The starting design is a 72-residue helical minibinder against a UPF0149 family protein from Ectothiorhodospiraceae. Its third helix makes most of the interface, while its first lies against a helix late in the target's sequence. All structures and binding effects here are computed, not measured.

Target: MPSLSTPLSDEELNRLDEFLLADTVPESAMPLSTLDGYLTALALNPDLIPPSEWLPWVWDMDEGEARPEFETQEQAQAILELIMRHYADVNAAVMEGQVDPLFVGNDEQDLTLVDLWCGGFMLAVDVFGEPWWSALLEESPEMLEPIITHAESEDLETVHDVASLKARAPAEAPAAIEAALDSLCDYFVPLREAAARARIETYRREEPKVGRNDPCPCGSGRKFKKCCGGAPPLH

Starting binder: MLEEEVEEFKEYVIVLIEEVEDEADKKSLREMAEDIEEKLESGEITERNAIDRFNILYLYIDMQYVVKLMFE

This is the structural model for those sequences.
């Protein structure tokens, strides 16, 4: 089994993208660039959102309900491991403040399309927005402006000419999005670290924040000293 | 102290690993946790990076559950 810390090769990225676009996957599933944007926003979130909650949207951006048809359990395991390895790589990049978005390129026209990436990012912001993304949008909505601007792009299926493609690929958009990501990392990484510590402390229940005569936080209605605080907490 | 934080995250993840019912899955997860520790001890990764990798291993355990639900 490959290490979760190993970034995907170009061949592995292509294999994941090919699966996401296959007829056995719902039409509303995320292509690779959209998945990268989605995972980036998930990684920024101070809440640790598990695959059981976020994978449904990978397969169905509209409602999170349709599912792919896997040929075997081994195929499902392999695809989900590619997704998790890519998530781990994105997460590491977030923690280092060095996010490198996977935009769609057109080398013949020297174009970089950012809209699929931004759409995936904003889906995560919308679906998993409380409380952290909602708070950011209330406090500093300008931090998301470069990403929001391009998440509202028109349907790709209706764009067939070069002039329309150029209109969707402003030369300044990639740099503006990357600068926004630097700011988002500065904002969220400390919050992610604080949230991680808080989750562990809650799980351990090692140090009570309650006075001995206060009502017990377990909800029993007894004084803390007569309930959970009368003996060392079990693990 | 970051050393204490790494140990705390590791202990939490190990509890979750030991609760996994499938012995082959449990063995694979233990090997992943051991790899993180080996890389930390060798200096290949920092303590902060080790904490992140244990968080990722936690998510991988949840992903394994998703795979099982798909084939029930």
């Amino acid at each position: 089994m490959p290490s979760l810390s190993t970034p995907l090769s170009d061949e592995e990225l292509n294999r994941l993208d090919e699966f996401l676009l296959a007829d056995t996957v719902p039409e509303s599933a995320m292509p690779l660039s959209t998945l990268d944007g989605y995972l980036t926003a998930l990684a920024l979130n101070p809440d640790l959102i598990p695959p059981s909650e976020w994978l449904p949207w990978v397969w169905d951006m509209d409602e999170g309900e349709a599912r792919p048809e896997f040929e075997t359990q081994e195929q499902a395991q392999a695809i989900l491991e590619l997704i998790m390895r890519h998530y781990a790589d994105v997460n590491a990049a977030v923690m280092e403040g060095q996010v490198d978005p996977l935009f769609v390129g057109n080398d013949e026209q020297d174009l970089t399309l950012v809209d699929l990436w931004c759409g995936g990012f904003m889906l995560a912001v919308d679906v998993f927005g409380e409380p952290w993304w909602s708070a950011l949008l209330e406090e500093s909505p300008e931090m998301l402006e470069p990403i929001i601007t391009h998440a509202e792009s028109e349907d790709l299926e209706t764009v067939h000419d070069v002039a329309s493609l150029k209109a969707r690929a402003p030369a300044e958009a990639p740099a503006a999005i990357e600068a926004a990501l630097d700011s988002l990392c500065d904002y969220f990484v400390p919050l992610r670290e604080a949230a991680a510590r808080a989750r562990i402390e809650t799980y351990r229940r090692e140090e009570p924040k309650v006075g001995r005569n206060d009502p017990c936080p377990c909800g029993s209605g007894r004084k803390f000293k007569k309930c959970c605080g009368g003996a060392p907490p079990l693990h | 102290m970051l050393e204490e934080e790494v140990e705390e995250f590791k202990e939490y993840v190990i509890v979750l690993i030991e609760e996994v019912e499938d012995e082959a899955d449990k063995k694979s997860l233990r090997e992943m946790a051991e790899d993180i520790e080996e890389k930390l001890e060798s200096g290949e990764i920092t303590e902060r990076n080790a904490i992140d990798r244990f968080n990722i291993l936690y998510l991988y355990i949840d992903m394994q559950y998703v795979v099982k639900l798909m084939f029930e």

## Step 1: Mid-helix 3

Leu59Trp + Met63Phe enlarges two central residues. Leu59 rests against target Leu48, Pro50, Pro51 and Tyr87, and Met63 against target Pro51, Leu80 and Met84. The pair ranks far worse than the start, which remains the current lead. No reliable pose emerges, perhaps because the two rings cannot both fit.

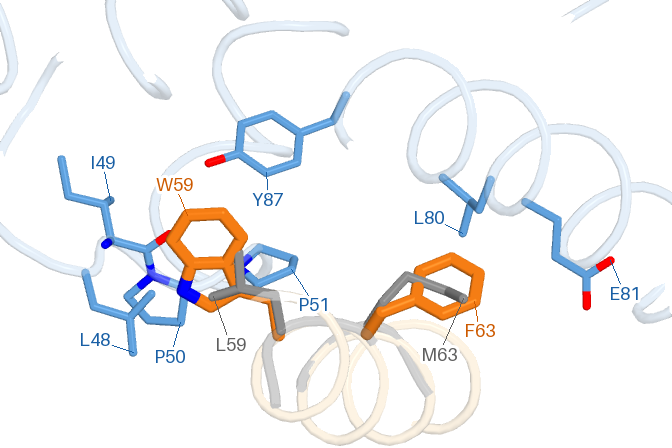
Leu59Trp + Met63Phe near target Pro51 and Tyr87, with old side chains gray, new ones orange and target residues blue. Throughout, dashed lines are the polar contacts of just the one model drawn; the text goes by what most predictions agree on, which may be fewer bonds.

## Step 2: Two glutamines

In Glu5Gln + Asn49Gln, Glu5 gives up a salt bridge to target Arg197, while Asn49 has no lasting partner. The calculation favors this design, making it the current lead. Gln5 still lies against target Arg197, and Gln49 reaches target Met95. Binder Arg48 also gains bonds to the target's Met95 backbone and Glu96, so tighter anchoring there may explain the gain.

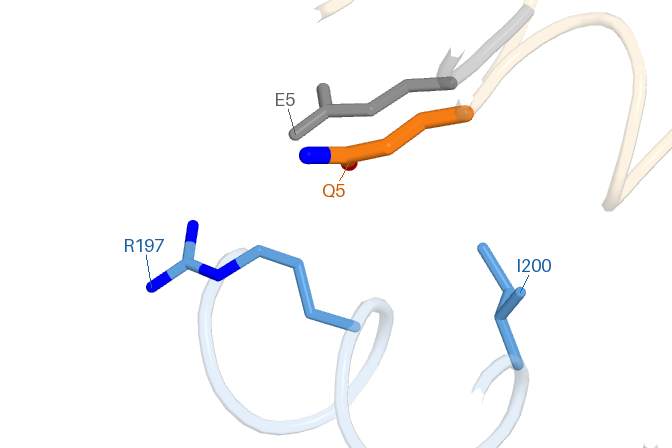
Glu5Gln beside target Arg197 and Ile200.

## Step 3: Around the rim

Next comes Ser28Ile + Arg53Tyr + Lys68Ile + Phe71Gln. The first three only graze target Met1, Ser5 and Gln73 respectively, whereas Phe71 covers target Thr72, Gln73 and Ala76. The result is a far poorer predicted binder. Ile28 and Tyr53 settle on the target's N-terminus, but Gln71 keeps only Gln73, and the recent gains around target Met95 disappear. Those losses probably outweigh the added packing.

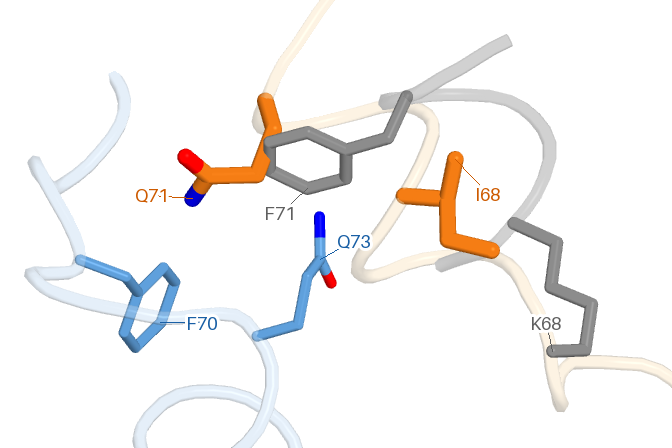
Phe71Gln + Lys68Ile near target Phe70 and Gln73, with the old binder overlaid on the new pose.

## Step 4: Redistributing polar groups

The changes are Tyr12His + Ile56Asn + Tyr60Phe + Gln64Leu. Tyr12 touches target Tyr203, and Ile56 meets target Leu4, Tyr87, Ala88 and Asn91. Tyr60 hydrogen-bonds to target Glu81 and Gln77, the latter also brushed by Gln64. This set ranks better and becomes the current lead.

His12 adds a hydrogen bond to target Glu207, Phe60 nestles among target Met1, Leu4, Glu81 and Met84, and Leu64 lies along target Gln77. Asn56 retains only Ala88. Nonpolar packing may pay better here than hydrogen bonds that compete with water, though no single change can be credited.

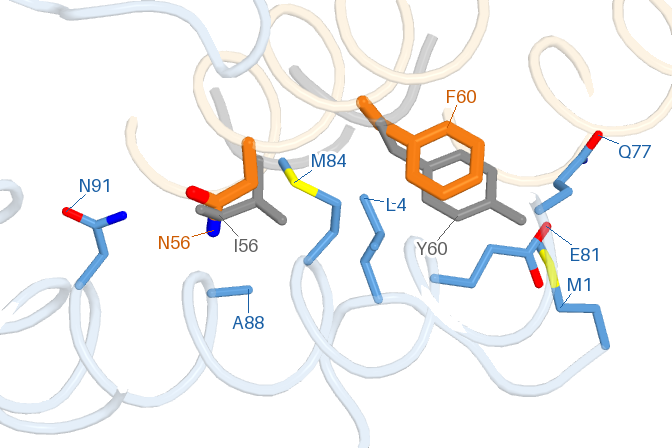
Tyr60Phe + Ile56Asn with target Leu4, Glu81, Met84 and Ala88.

## Step 5: Arginines and rings

Phe9Arg + His12Tyr + Arg48Tyr + Val67Thr spans both contact helices. Phe9 sits on target Ala196, Ile200 and Tyr203, and His12 bonds to target Glu207. Arg48 pairs with target Glu96 and Glu193, while Val67 touches target Gln73 and Gln77. The variant is expected to be a much weaker binder. Its pose shifts, Tyr48 cannot form either salt bridge, and Arg9 puts a charge against Ile200. Both changes are plausible costs.

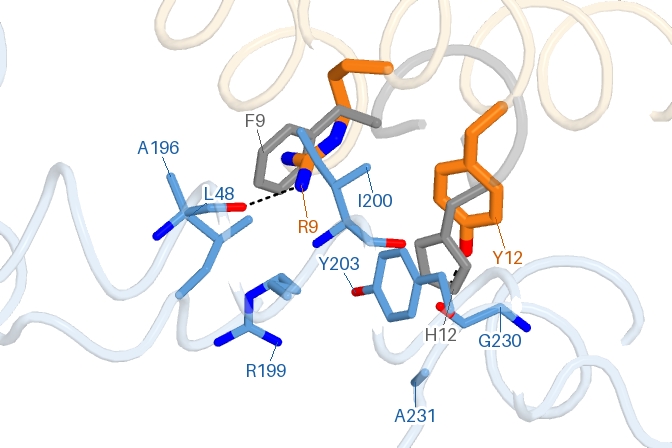
His12Tyr + Phe9Arg near target Ala196, Ile200 and Tyr203.

## Step 6: Similar-sized swaps

Asn55Leu + Val66Thr alters polarity where Asn55 skims target Leu48 and Val66 contacts target Ser52 and Leu55. It is strongly disfavored by the calculation. The new leucine gains little, and Thr66 only brushes its neighbors. A hydroxyl may be a poor substitute for valine's methyl here, although these modest contact differences hardly explain so large a drop.

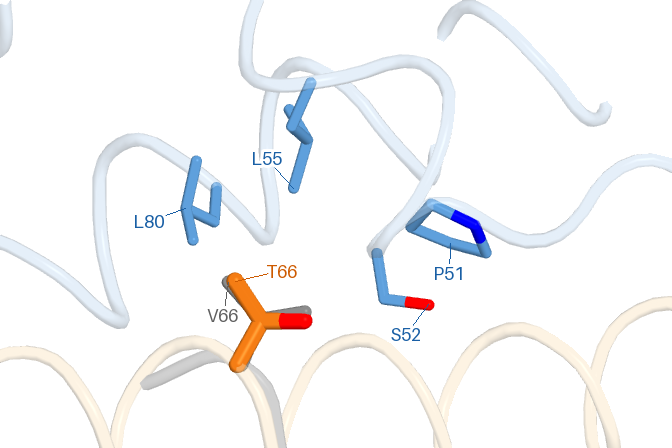
Val66Thr beside target Pro51, Ser52 and Leu55.

## Step 7: Moving the rings

His12Asn + Asn55Tyr + Val67Phe + Phe71Leu affects the bond to target Glu207, the light touch on target Leu48 and the packing around target Gln73. This combination ranks far worse, with no dependable pose to inspect. Crowding by Phe67 is one possibility.

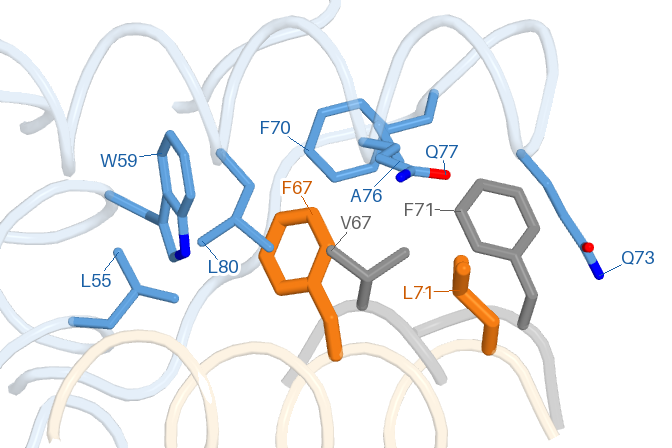
Val67Phe + Phe71Leu near target Gln73, Ala76, Gln77 and Leu80.

## Step 8: A charge and a hydroxyl

In Asp25Arg + Phe60Tyr, Asp25 scarcely reaches target Gln77, while Phe60 occupies the patch around target Leu4 and Met84. A poorer predicted binder results. Arg25 hydrogen-bonds to Gln77 and Tyr60 to target Glu81, but the ring loses target Met1 and Met84. That packing may matter more than the extra bonds.

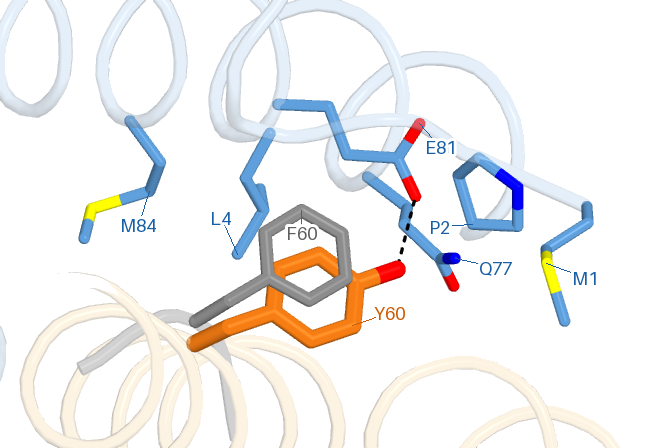
Phe60Tyr among target Met1, Leu4, Glu81 and Met84.

## Step 9: Two smaller side chains

Phe9Leu + Arg53Gln replaces the ring on target Ala196, Ile200 and Tyr203, and an arginine hydrogen-bonded to target Ser5. The design is expected to be a stronger binder and takes over as the current lead. Leu9 keeps Ile200 and Tyr203, while Gln53 only grazes Ser5. The contacts do not explain the improvement.

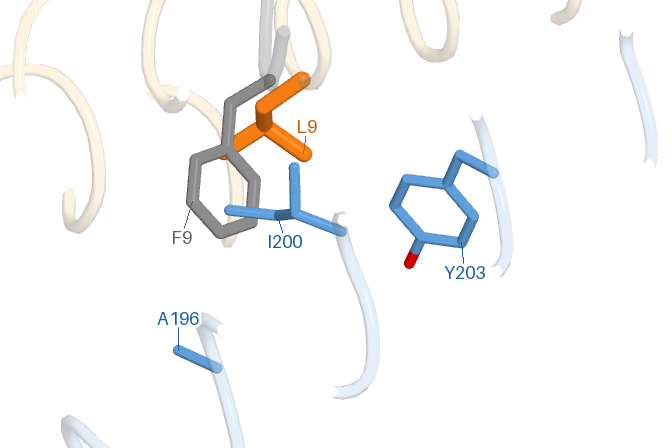
Phe9Leu against target Ala196, Ile200 and Tyr203.

## Step 10: Both ends of the interface

Glu8Asp + His12Val + Val67Asn + Met70Ile follows. Glu8 pairs with target Arg204 and His12 with target Glu207; Val67 meets target Gln73, Gln77 and Leu80, and Met70 target Phe70. The calculation disfavors the set. Asp8 and Ile70 keep those partners, but Val12 loses the hydrogen bond and Asn67 loses Gln73. Placing an amide against Leu80 may also hurt.

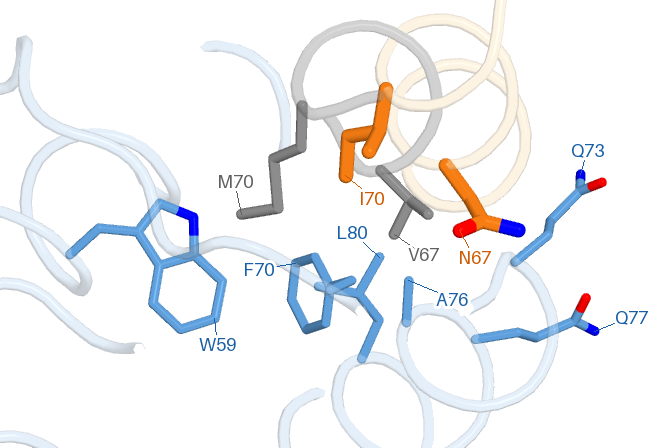
Val67Asn + Met70Ile near target Phe70, Gln77 and Leu80.

## Step 11: Four scattered positions

In Leu9Met + Glu11Lys + Asp52Tyr + Phe71Ile, Leu9 starts on target Ile200 and Tyr203, Glu11 near target Lys209, Asp52 on target Met95, and Phe71 over target Thr72, Gln73 and Ala76. This ranks worse. Tyr52 adds target Asn91 and Arg192, but Met9 loses Tyr203, Ile71 loses Ala76, and binder Arg48 releases target Glu96. The added contacts apparently cannot compensate.

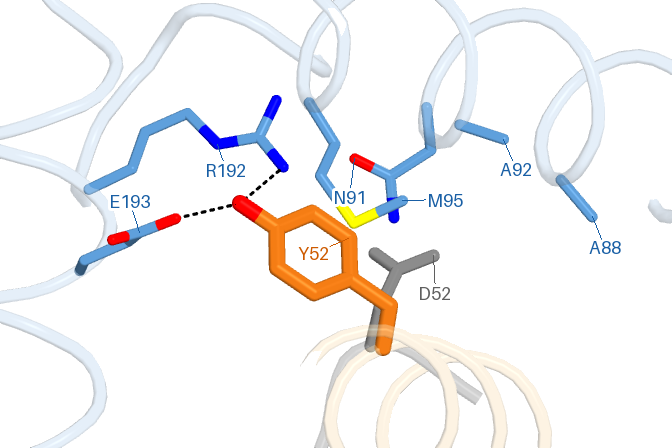
Asp52Tyr beside target Asn91, Met95 and Arg192.

## Step 12: Acids and amides

Gln5Glu + Gln49Glu + Asp52Asn + Phe60Tyr involves Gln5 on target Arg197 and Ile200, Gln49 and Asp52 on target Met95, and Phe60 by target Met84. It ranks about the same, so the current lead stays. Asn52 hydrogen-bonds to target Asn91 and Arg192, and Tyr60 to target Glu81. Losing the ring's Met84 contact and placing Glu49 near like-charged target Glu96 may cancel those gains.

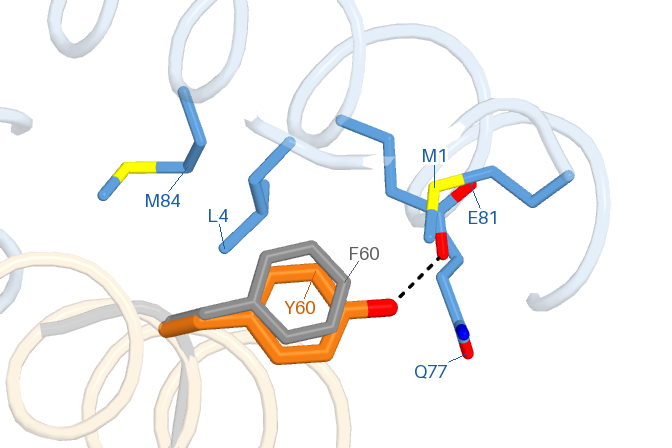
Phe60Tyr near target Leu4, Glu81 and Met84.

## Step 13: Beside the prolines

Leu59Phe + Asp62Glu enlarges two residues on target Pro50 and Pro51. Asp62 also hydrogen-bonds to the backbone and side chain of target Ser52. The variant is a much poorer predicted binder. Phe59 adds target Ile49 and Met84, but Glu62 loses both bonds. The longer acid may overshoot, or the ring may push the helix out of position.

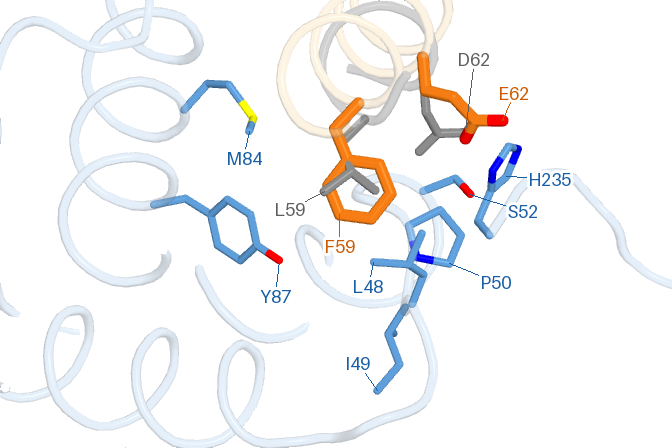
Leu59Phe + Asp62Glu with target Ile49, Pro50, Ser52 and Met84.

## Step 14: Positions 12 and 56

His12Tyr + Asn56Val changes the histidine on target Tyr203 and Glu207 and the asparagine on target Ala88. The calculation shows no clear preference, and the current lead is kept. Tyr12 loses Glu207 while Val56 gains target Tyr87, possibly an even trade.

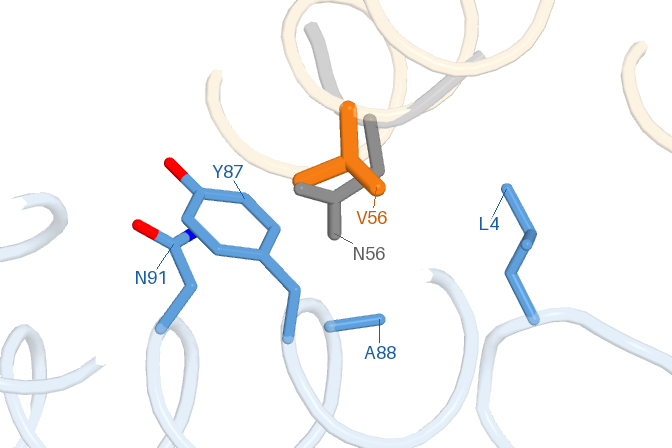
Asn56Val beside target Tyr87 and Ala88.

## Step 15: Less bulk

In Asp35Asn + Phe60Val + Val66Ala + Phe71Met, Asp35 only skims target Ser3, while the other three have target Met84, Leu55 and Ala76, respectively, among their partners. The design is expected to be a weaker binder. All three of those packing contacts vanish, although Met71 picks up target Phe70. The smaller side chains probably fill the surface less well.

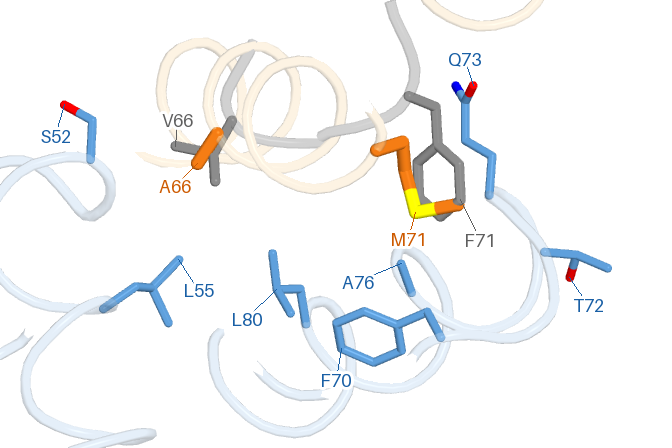
Phe71Met + Val66Ala near target Ser52, Leu55, Phe70 and Ala76.

## The resulting design

The best design comes from step 9 and ranks far better than the start, with a confidently predicted interface. It carries Glu5Gln + Phe9Leu + Tyr12His + Asn49Gln + Arg53Gln + Ile56Asn + Tyr60Phe + Gln64Leu.

Final binder: MLEEQVEELKEHVIVLIEEVEDEADKKSLREMAEDIEEKLESGEITERQAIDQFNNLYLFIDMLYVVKLMFE

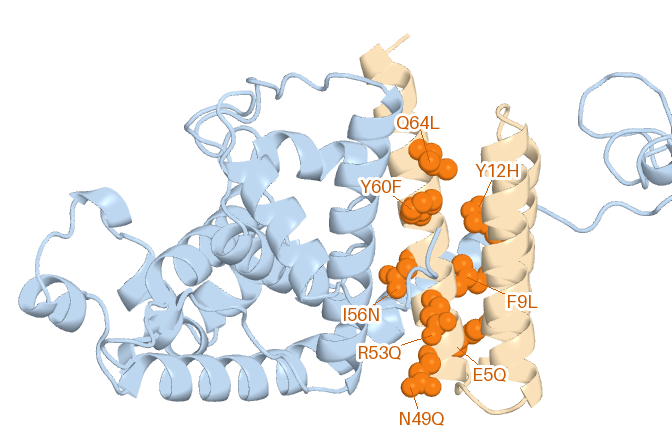
The final complex, with the target pale blue, the binder pale orange and changed side chains as orange spheres.

## What this target wants

Every step combines changes, so single-position preferences are inferences. The predictions favor a closely fitted nonpolar face on binder helix 3: Leu59 and Met63 at the center, phenylalanines at 60 and 71, Leu64, and valines at 66 and 67. Polar anchors flank it, with short Asp62 bonding to target Ser52, Arg48 pairing with target Glu96 and Glu193, and neutral Gln49 lying on target Met95. On helix 1, they favor Leu9 against target Ile200 and an acid at 8 facing target Arg204, while position 12 appears to accept histidine or tyrosine.

The disfavored designs suggest avoiding rings at binder positions 59, 63 and 67, polar groups at 9, 66 and 67, smaller side chains at 60 and 71, a longer acid at 62, and removal of Arg48. Extra hydrogen bonds at the rim do not reliably improve predicted binding when this packing is lost.